# Mutations in a minibinder against PemK

The target was the growth inhibitor PemK from Candidatus Diapherotrites.

Target sequence: MNSLSFEQGEIIVAPIPFSNQFSAKIRPALVISKKEYNDKTEDIIVLKITSKGKDYPFDIQLKEKDLTDGKLTQESVIQTDFPVVIEKRSISQSIGKISKEKLKEVKQKIKELYEL

Starting binder sequence: METDYEVLARRLRELQRKAFDAQDAGDEEDMKRYVKLMVVLIVFIDEVDVEDDEAHNAVIDYVRSN

Co-folded model of the target and the binder:
């Protein structure tokens, strides 16, 4: 990779930790931290993306029409219940980017879930 | 270099470790509390210009007190 520069709204692939420090799975994830933060730290903040979504109230449907770049091979869900911090250096690739409208929806849902 | 972002990044890592530790221990109430603290900081980073001294001080004070 020529650059470790990531924008808010990019969909990346990386090892994403879950329930245990020794447990991570390579998964797509949505970058929610802004570019300035991403550029000035070693970290980014992401939301997990899964095709095995449940109908939880704050899961956000992600459809091909929501992408301004890249492709969605199957219907997916953006999970807002546990944002995850990862190292930029662990990211293997960027596979797409969501629209500004979808990104705004994601931000609003996060606030709704956590801020009342 | 913006040391303020690095301070926030270290705090987020600490909160994530605590959230995972609580989850691993089966303490769902504490896990959710640490995740909520992470999200508060994440939203604040997104919305605050850290070069604004007043907003910056408020973030640091909040992090220090929680």
């Amino acid at each position: 990779m020529n650059s470790l520069s990531f924008e808010q709204g990019e969909i990346i692939v990386a090892p994403i930790p879950f329930s245990n420090q020794f447990s991570a799975k390579i998964r797509p994830a949505l970058v929610i931290s802004k570019k300035e933060y991403n550029d000035k730290t070693e970290d980014i903040i992401v939301l997990k993306i899964t095709s095995k979504g449940k109908d939880y109230p704050f899961d956000i449907q992600l459809k091909e029409k929501d992408l301004t770049d890249g492709k969605l091979t199957q219907e997916s869900v953006i999970q807002t219940d546990f944002p995850v911090v990862i190292e930029k250096r662990s990211i293997s690739q960027s596979i797409g980017k969501i629209s500004k409208e979808k990104l705004k929806e994601v931000k609003q849902k996060i606030k709704e879930l956590y801020e009342l | 270099m913006e040391t303020d972002y690095e301070v926030l990044a270290r705090r987020l890592r600490e909160l994530q470790r605590k959230a995972f530790d609580a989850q691993d221990a089966g303490d769902e109430e504490d896990m959710k509390r640490y995740v909520k603290l992470m999200v508060v900081l994440i939203v604040f980073i997104d919305e605050v210009d850290v070069e604004d001294d007043e907003a910056h001080n408020a973030v640091i004070d909040y992090v220090r007190s929680n």

Every structure and outcome here is a computed view of the interface, not a laboratory measurement.

## The target's Phe82 region and the binder's second helix

The p.Phe20Trp mutation enlarged a ring in the binder's first helix that packed against target Pro17, Phe18, Ser19 and Phe82. In silico, the variant's affinity was on par with the reference, the best design so far, which remained the starting binder. Tryptophan kept these contacts and also reached target Asn20, suggesting that either aromatic ring covered this patch adequately.

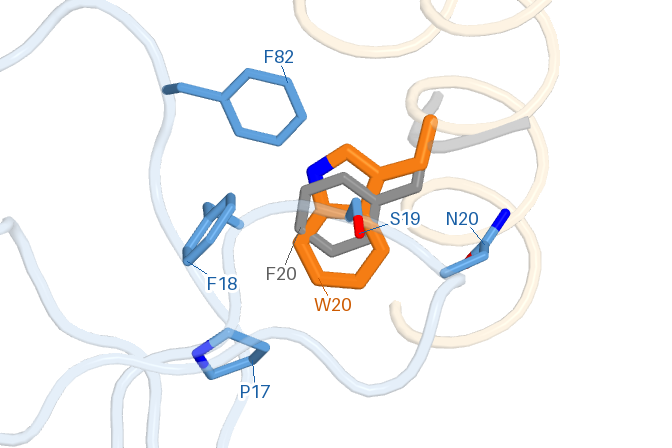
The p.Phe20Trp site, with the old side chain in gray, the new one in orange, and target Pro17, Phe18, Ser19, Asn20 and Phe82 in blue. Dashes in these pictures mark polar contacts in a single prediction; the text goes by what most predictions agree on, which may be fewer bonds.

In p.Glu28Arg, the charge was reversed at a second-helix residue that had no stable contact with the target. This variant was predicted to bind no differently from the reference. Arginine found no partner either, which probably explained the indifference.

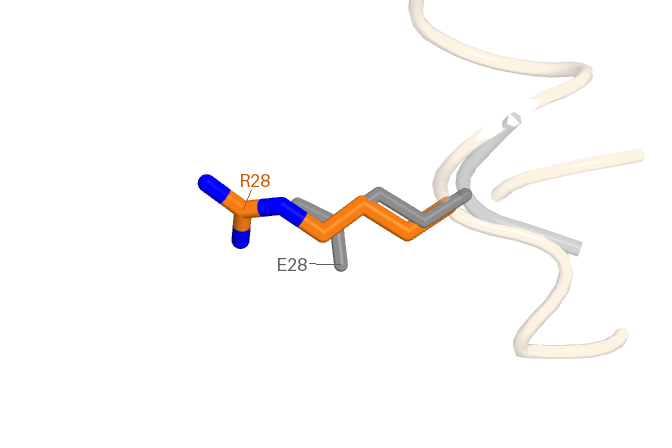
The p.Glu28Arg site, with no target residue near enough to draw.

Late in the same helix, p.Asp46Tyr replaced a residue that hydrogen-bonded to target Gln8 and formed a salt bridge with target Lys107. The binder was then expected to grip more loosely than the reference, and the mutation was dropped. Tyrosine hydrogen-bonded to the backbone of target Ile32 and packed against Ile32 and Lys107, but the original polar interactions disappeared, as did binder Tyr5's hydrogen bonds. The ring may have been too bulky for this site, despite new contacts from binder Asp24 to target Ser19, Asn20 and Gln21.

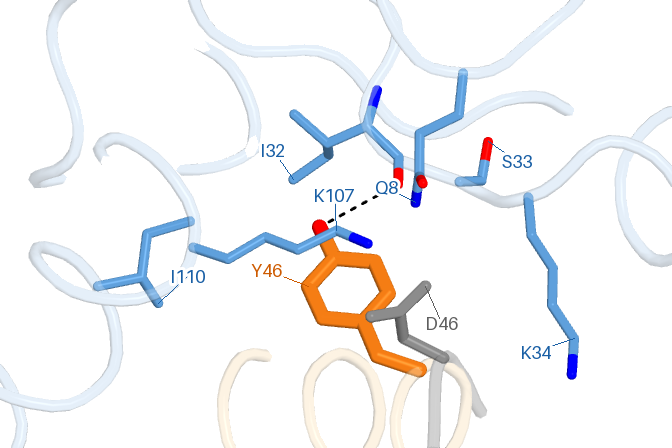
The p.Asp46Tyr site among target Gln8, Ile32, Ser33, Lys34, Lys107 and Ile110.

## The target helix around Tyr37

The p.Glu6Gln mutation neutralized a first-helix residue that only grazed target Lys40 and Thr41. Predicted binding was flat. Glutamine stayed equally peripheral, so the charge apparently mattered little.

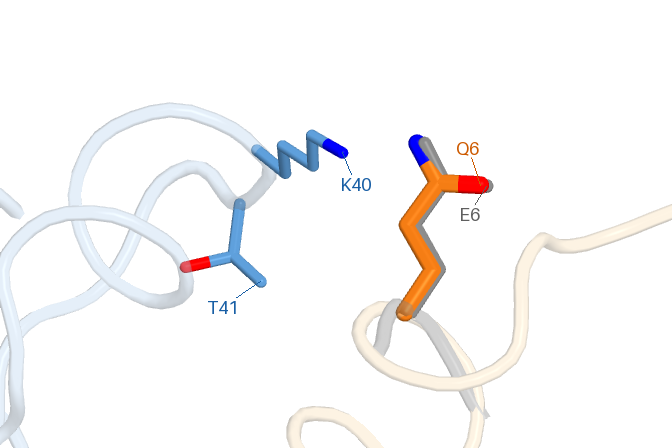
The p.Glu6Gln site beside target Lys40 and Thr41.

Next door, p.Tyr5Leu removed a ring that hydrogen-bonded to target Lys34 and Glu36 and lay against both, as well as Tyr37 and Lys40. The computed affinity matched that of the reference. Leucine lost the hydrogen bonds but still packed against target Glu36, Tyr37 and Lys40, implying that those bonds contributed little on balance.

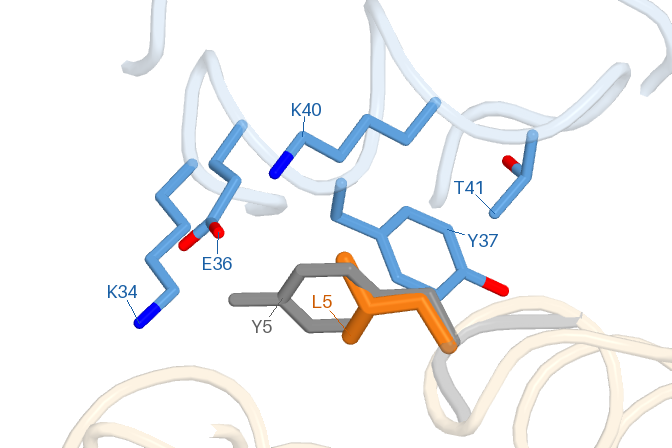
The p.Tyr5Leu site with target Lys34, Glu36, Tyr37, Lys40 and Thr41.

A still smaller side chain replaced the same tyrosine in p.Tyr5Val. This variant was modelled as neither a stronger nor a weaker binder than the reference. Valine touched target Tyr37, Lys40 and Thr41, while binder Ala9 lost its packing and a backbone hydrogen bond to target Lys34 passed from binder Val48 to Asp46. Modest nonpolar contact seemed sufficient at position 5.

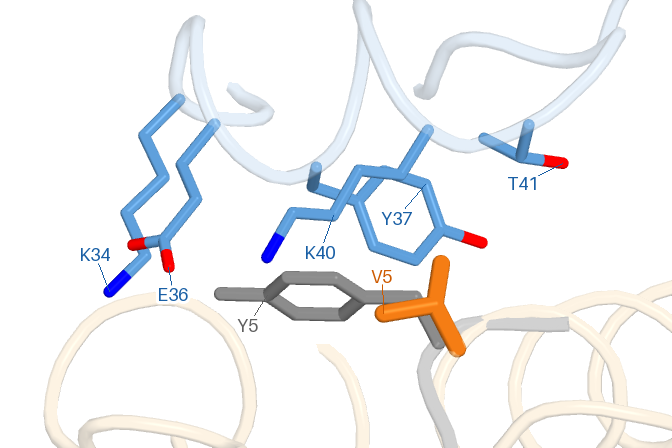
The p.Tyr5Val site with target Lys34, Glu36, Tyr37, Lys40 and Thr41.

The p.Ile45Val mutation shortened a second-helix residue that packed against target Tyr37 and hydrogen-bonded through its backbone to target Lys34. The predicted grip was about as tight as that of the reference. Both this residue and binder Ala9 lost touch with Tyr37, but the backbone bond, which needs no particular side chain, survived.

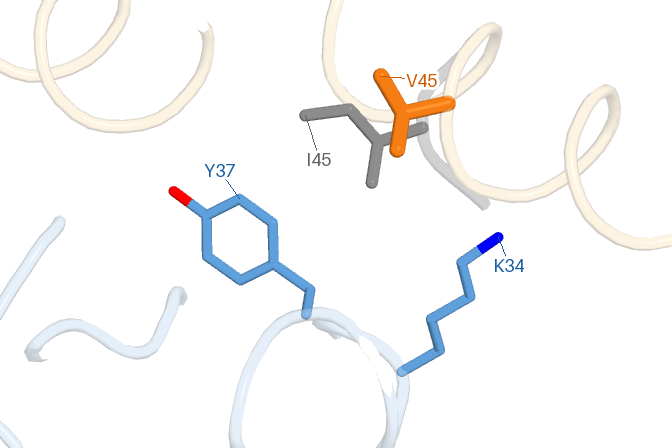
The p.Ile45Val site beside target Lys34 and Tyr37.

## The central face and the binder's amino terminus

In p.Val35Glu, a charge was introduced where the second helix rested on target Phe82 and Tyr114. Binding was predicted to stay level. Glutamate preserved that packing and hydrogen-bonded to Tyr114 and the Phe82 backbone, while binder Asp24 again engaged the target's Ser19 loop. The new bonds may simply have repaid the cost of stripping water from a carboxylate.

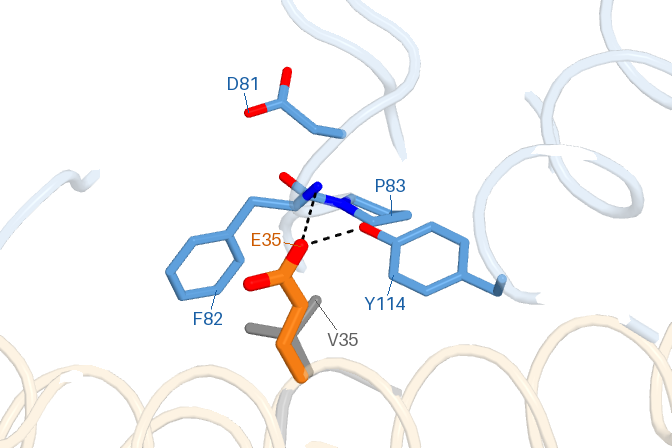
The p.Val35Glu site with target Asp81, Phe82, Pro83 and Tyr114.

The p.Met1Leu mutation altered the binder's first residue, which made no lasting target contact. In silico, affinity was comparable to the reference. Leucine likewise stayed out of the interface.

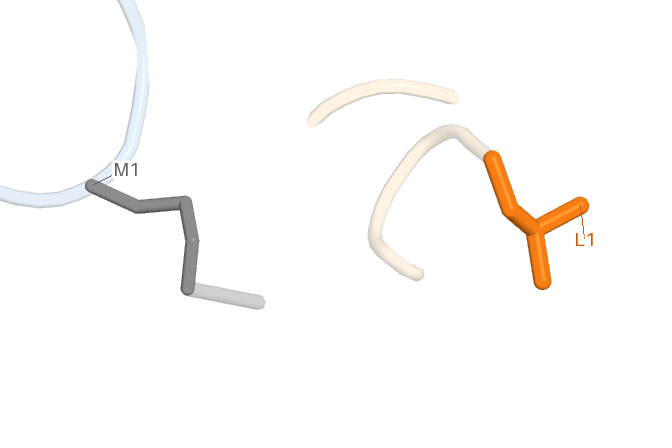
The p.Met1Leu site, with the old binder laid onto the new pose and no target residue near enough to draw.

With p.Arg13Gly, the first helix gave up a side chain that formed a salt bridge with target Asp43 and packed against target Val85. The variant was predicted to bind about as well as the reference. Glycine made no persistent contact, so the bridge appeared dispensable, perhaps because water competes well for such charges. The reference was still the starting binder.

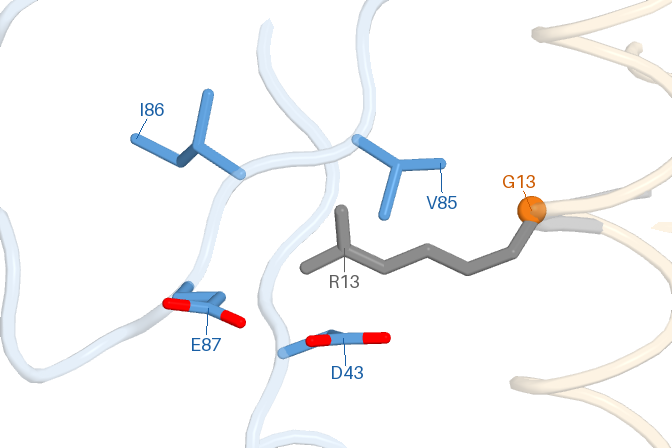
The p.Arg13Gly site near target Asp43, Val85, Ile86 and Glu87.

## The carboxyl end of the second helix

The p.Asp46Asn mutation put an amide in place of the binder carboxylate that engaged target Gln8 and Lys107. The binder was now expected to grip more tightly, and this variant became the reference.

Asparagine hydrogen-bonded to the backbone of target Ile32 and Lys34. Elsewhere, binder Leu12 gained packing against target Val85, and binder Val48 lost its backbone bond to Lys34. Tyrosine had also removed the charge and reached the Ile32 backbone, so neither change alone explained the gain. The likelier advantage was an amide that could both donate and accept hydrogen bonds while keeping aspartate's compact shape.

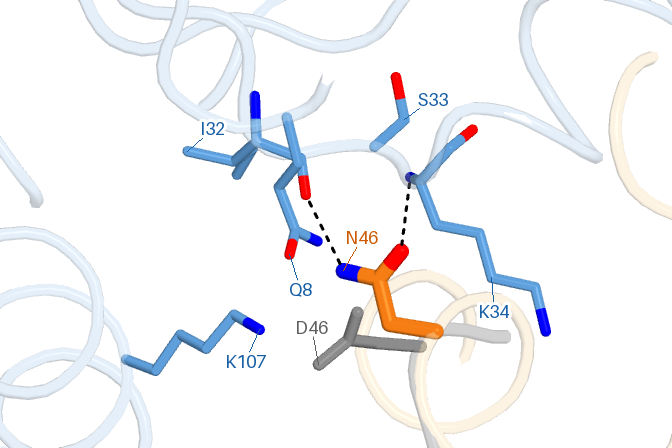
The p.Asp46Asn site among target Gln8, Ile32, Ser33, Lys34 and Lys107.

On this background, p.Val43Ile lengthened a binder side chain that just brushed target Lys111 and Leu116. Computed binding was essentially unchanged. Isoleucine packed against both, and binder Lys36 also reached Leu116, but the added contact brought no evident benefit.

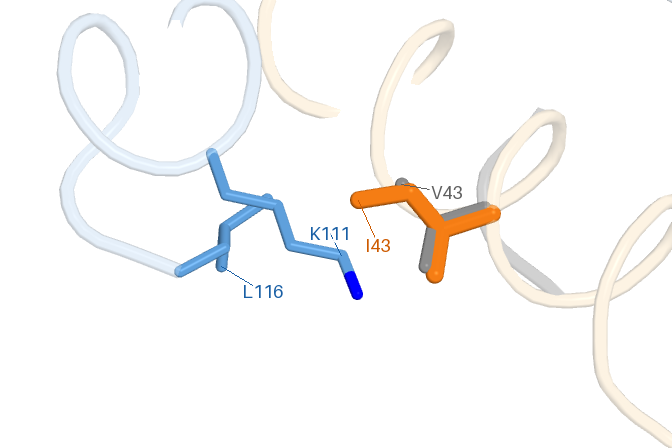
The p.Val43Ile site beside target Lys111 and Leu116.

The p.Glu47Ile mutation removed the binder's salt bridge to target Lys111. Modelled affinity declined relative to the reference, so glutamate was retained. Isoleucine packed against target Lys107 instead. Binder Val43 and Asn46 gained contacts, but Ala9 and Leu12 in the first helix lost packing. A hydrocarbon side chain probably suited these lysines poorly, although the wider rearrangement could also have contributed.

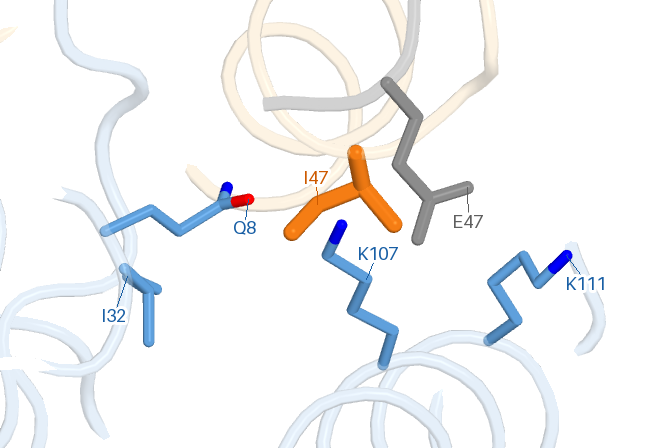
The p.Glu47Ile site with target Gln8, Ile32, Lys107 and Lys111, the old binder laid onto the new pose.

## Along the first helix

In p.Asp24Tyr, a ring replaced a binder residue that only lightly touched target Ser19 and Asn20 in the reference. The variant was no different in predicted binding. Tyrosine merely skimmed Asn20, and binder Arg17 and Phe20 lost some contact with the same loop, which seemed to tolerate such shifts.

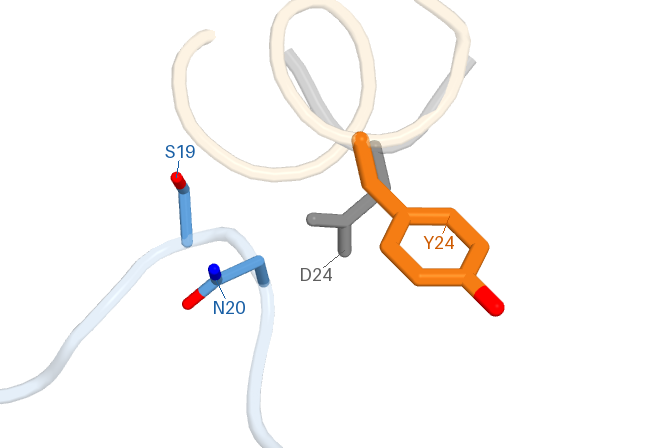
The p.Asp24Tyr site beside target Ser19 and Asn20.

The p.Arg13Lys mutation kept a positive charge where the binder met target Asp43 and Val85. The expected grip was about as tight as that of the reference. Lysine reproduced the salt bridge and the packing, and the earlier glycine result had already suggested an undemanding position.

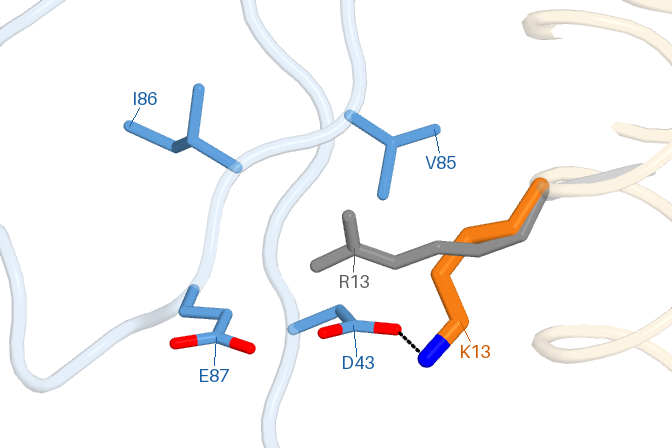
The p.Arg13Lys site near target Asp43, Val85, Ile86 and Glu87.

With p.Asp4Lys, the charge was reversed at a binder position that had no regular target partner. Predicted binding went up, and this variant, which also carried Asn46, became the reference.

Lysine made no steady contact either. Binder Asp24 gained hydrogen bonds to target Ser19 and the Asn20 backbone and packed against Gln21, while binder Tyr5 released target Lys34 and binder Leu12 left target Val85. The same Asp24 contacts had appeared in variants that did not improve, so the contacts did not explain this result. A longer-range electrostatic effect was one possibility.

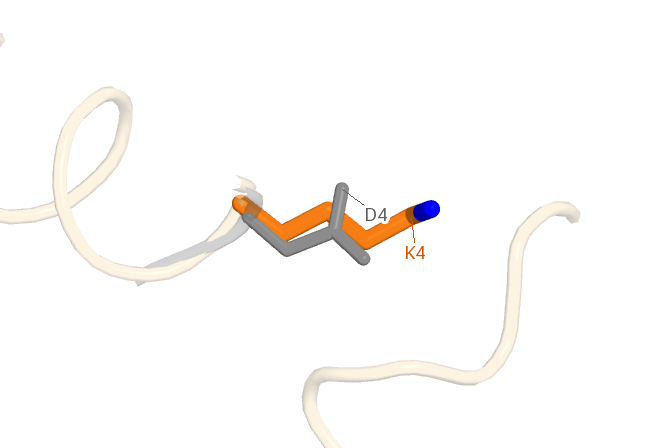
The p.Asp4Lys site, with no target residue near enough to draw.

The p.Gln16Trp mutation replaced a binder residue that packed against target Val85 and hydrogen-bonded to its backbone. In silico, affinity fell below the reference, and glutamine was kept. Tryptophan spread across target Pro17, Phe82, Val84 and Val85 but lost the hydrogen bond. Binder Arg17, Asp21 and Gln23 also lost their bonds to the target loop bearing Phe18 and Asn20. Extra packing, here and elsewhere, apparently could not compensate for these polar losses.

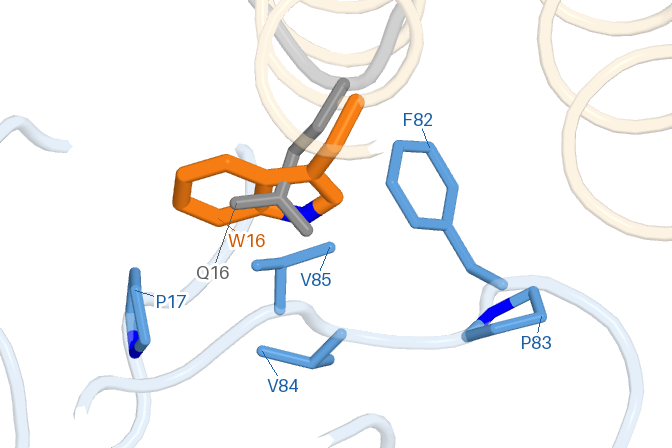
The p.Gln16Trp site among target Pro17, Phe82, Pro83, Val84 and Val85.

## The interface as a whole

The best design was p.Asp4Lys/p.Asp46Asn. It was predicted to bind far better than the starting binder, and its interface was modelled with confidence.

Final binder sequence: METKYEVLARRLRELQRKAFDAQDAGDEEDMKRYVKLMVVLIVFINEVDVEDDEAHNAVIDYVRSN

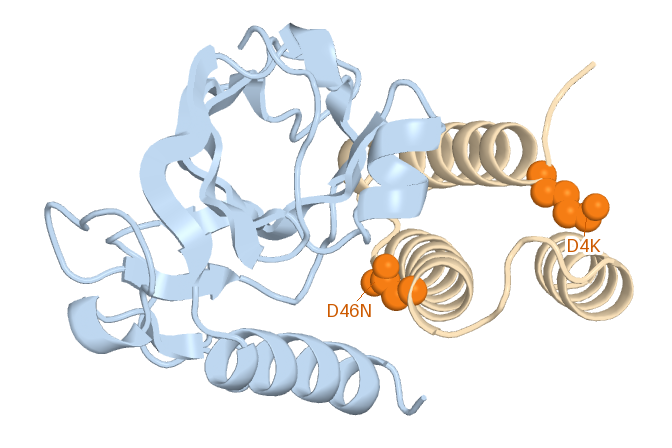
The final complex, with the target in pale blue, the binder in pale orange, and binder Lys4 and Asn46 as orange spheres.

The predictions favored polar side chains matched to particular target groups. These were a compact amide at binder position 46, bonded in the final model to target Gln8 and the Ile32 and Lys34 backbone; glutamine at 16 for the target Val85 backbone; and glutamate at 47 for target Lys111. Lysine was also preferred to aspartate at binder position 4, for reasons that remained unclear.

Nonpolar packing supported these interactions. An aromatic residue at binder position 20 covered target Pro17 and Phe82, while binder Leu12, Ala19, Met31, Val39 and Ile42, none of which was varied, lay against the surface formed by target Ile45, Phe82, Pro83 and Tyr114. Binder positions 5, 13, 24, 35, 43 and 45 tolerated the substitutions tried, as did the outlying 1, 6 and 28. The changes to avoid, according to the predictions, were bulky rings at 16 or 46 and a hydrophobic replacement at 47, each of which traded a specific polar partnership for more packing.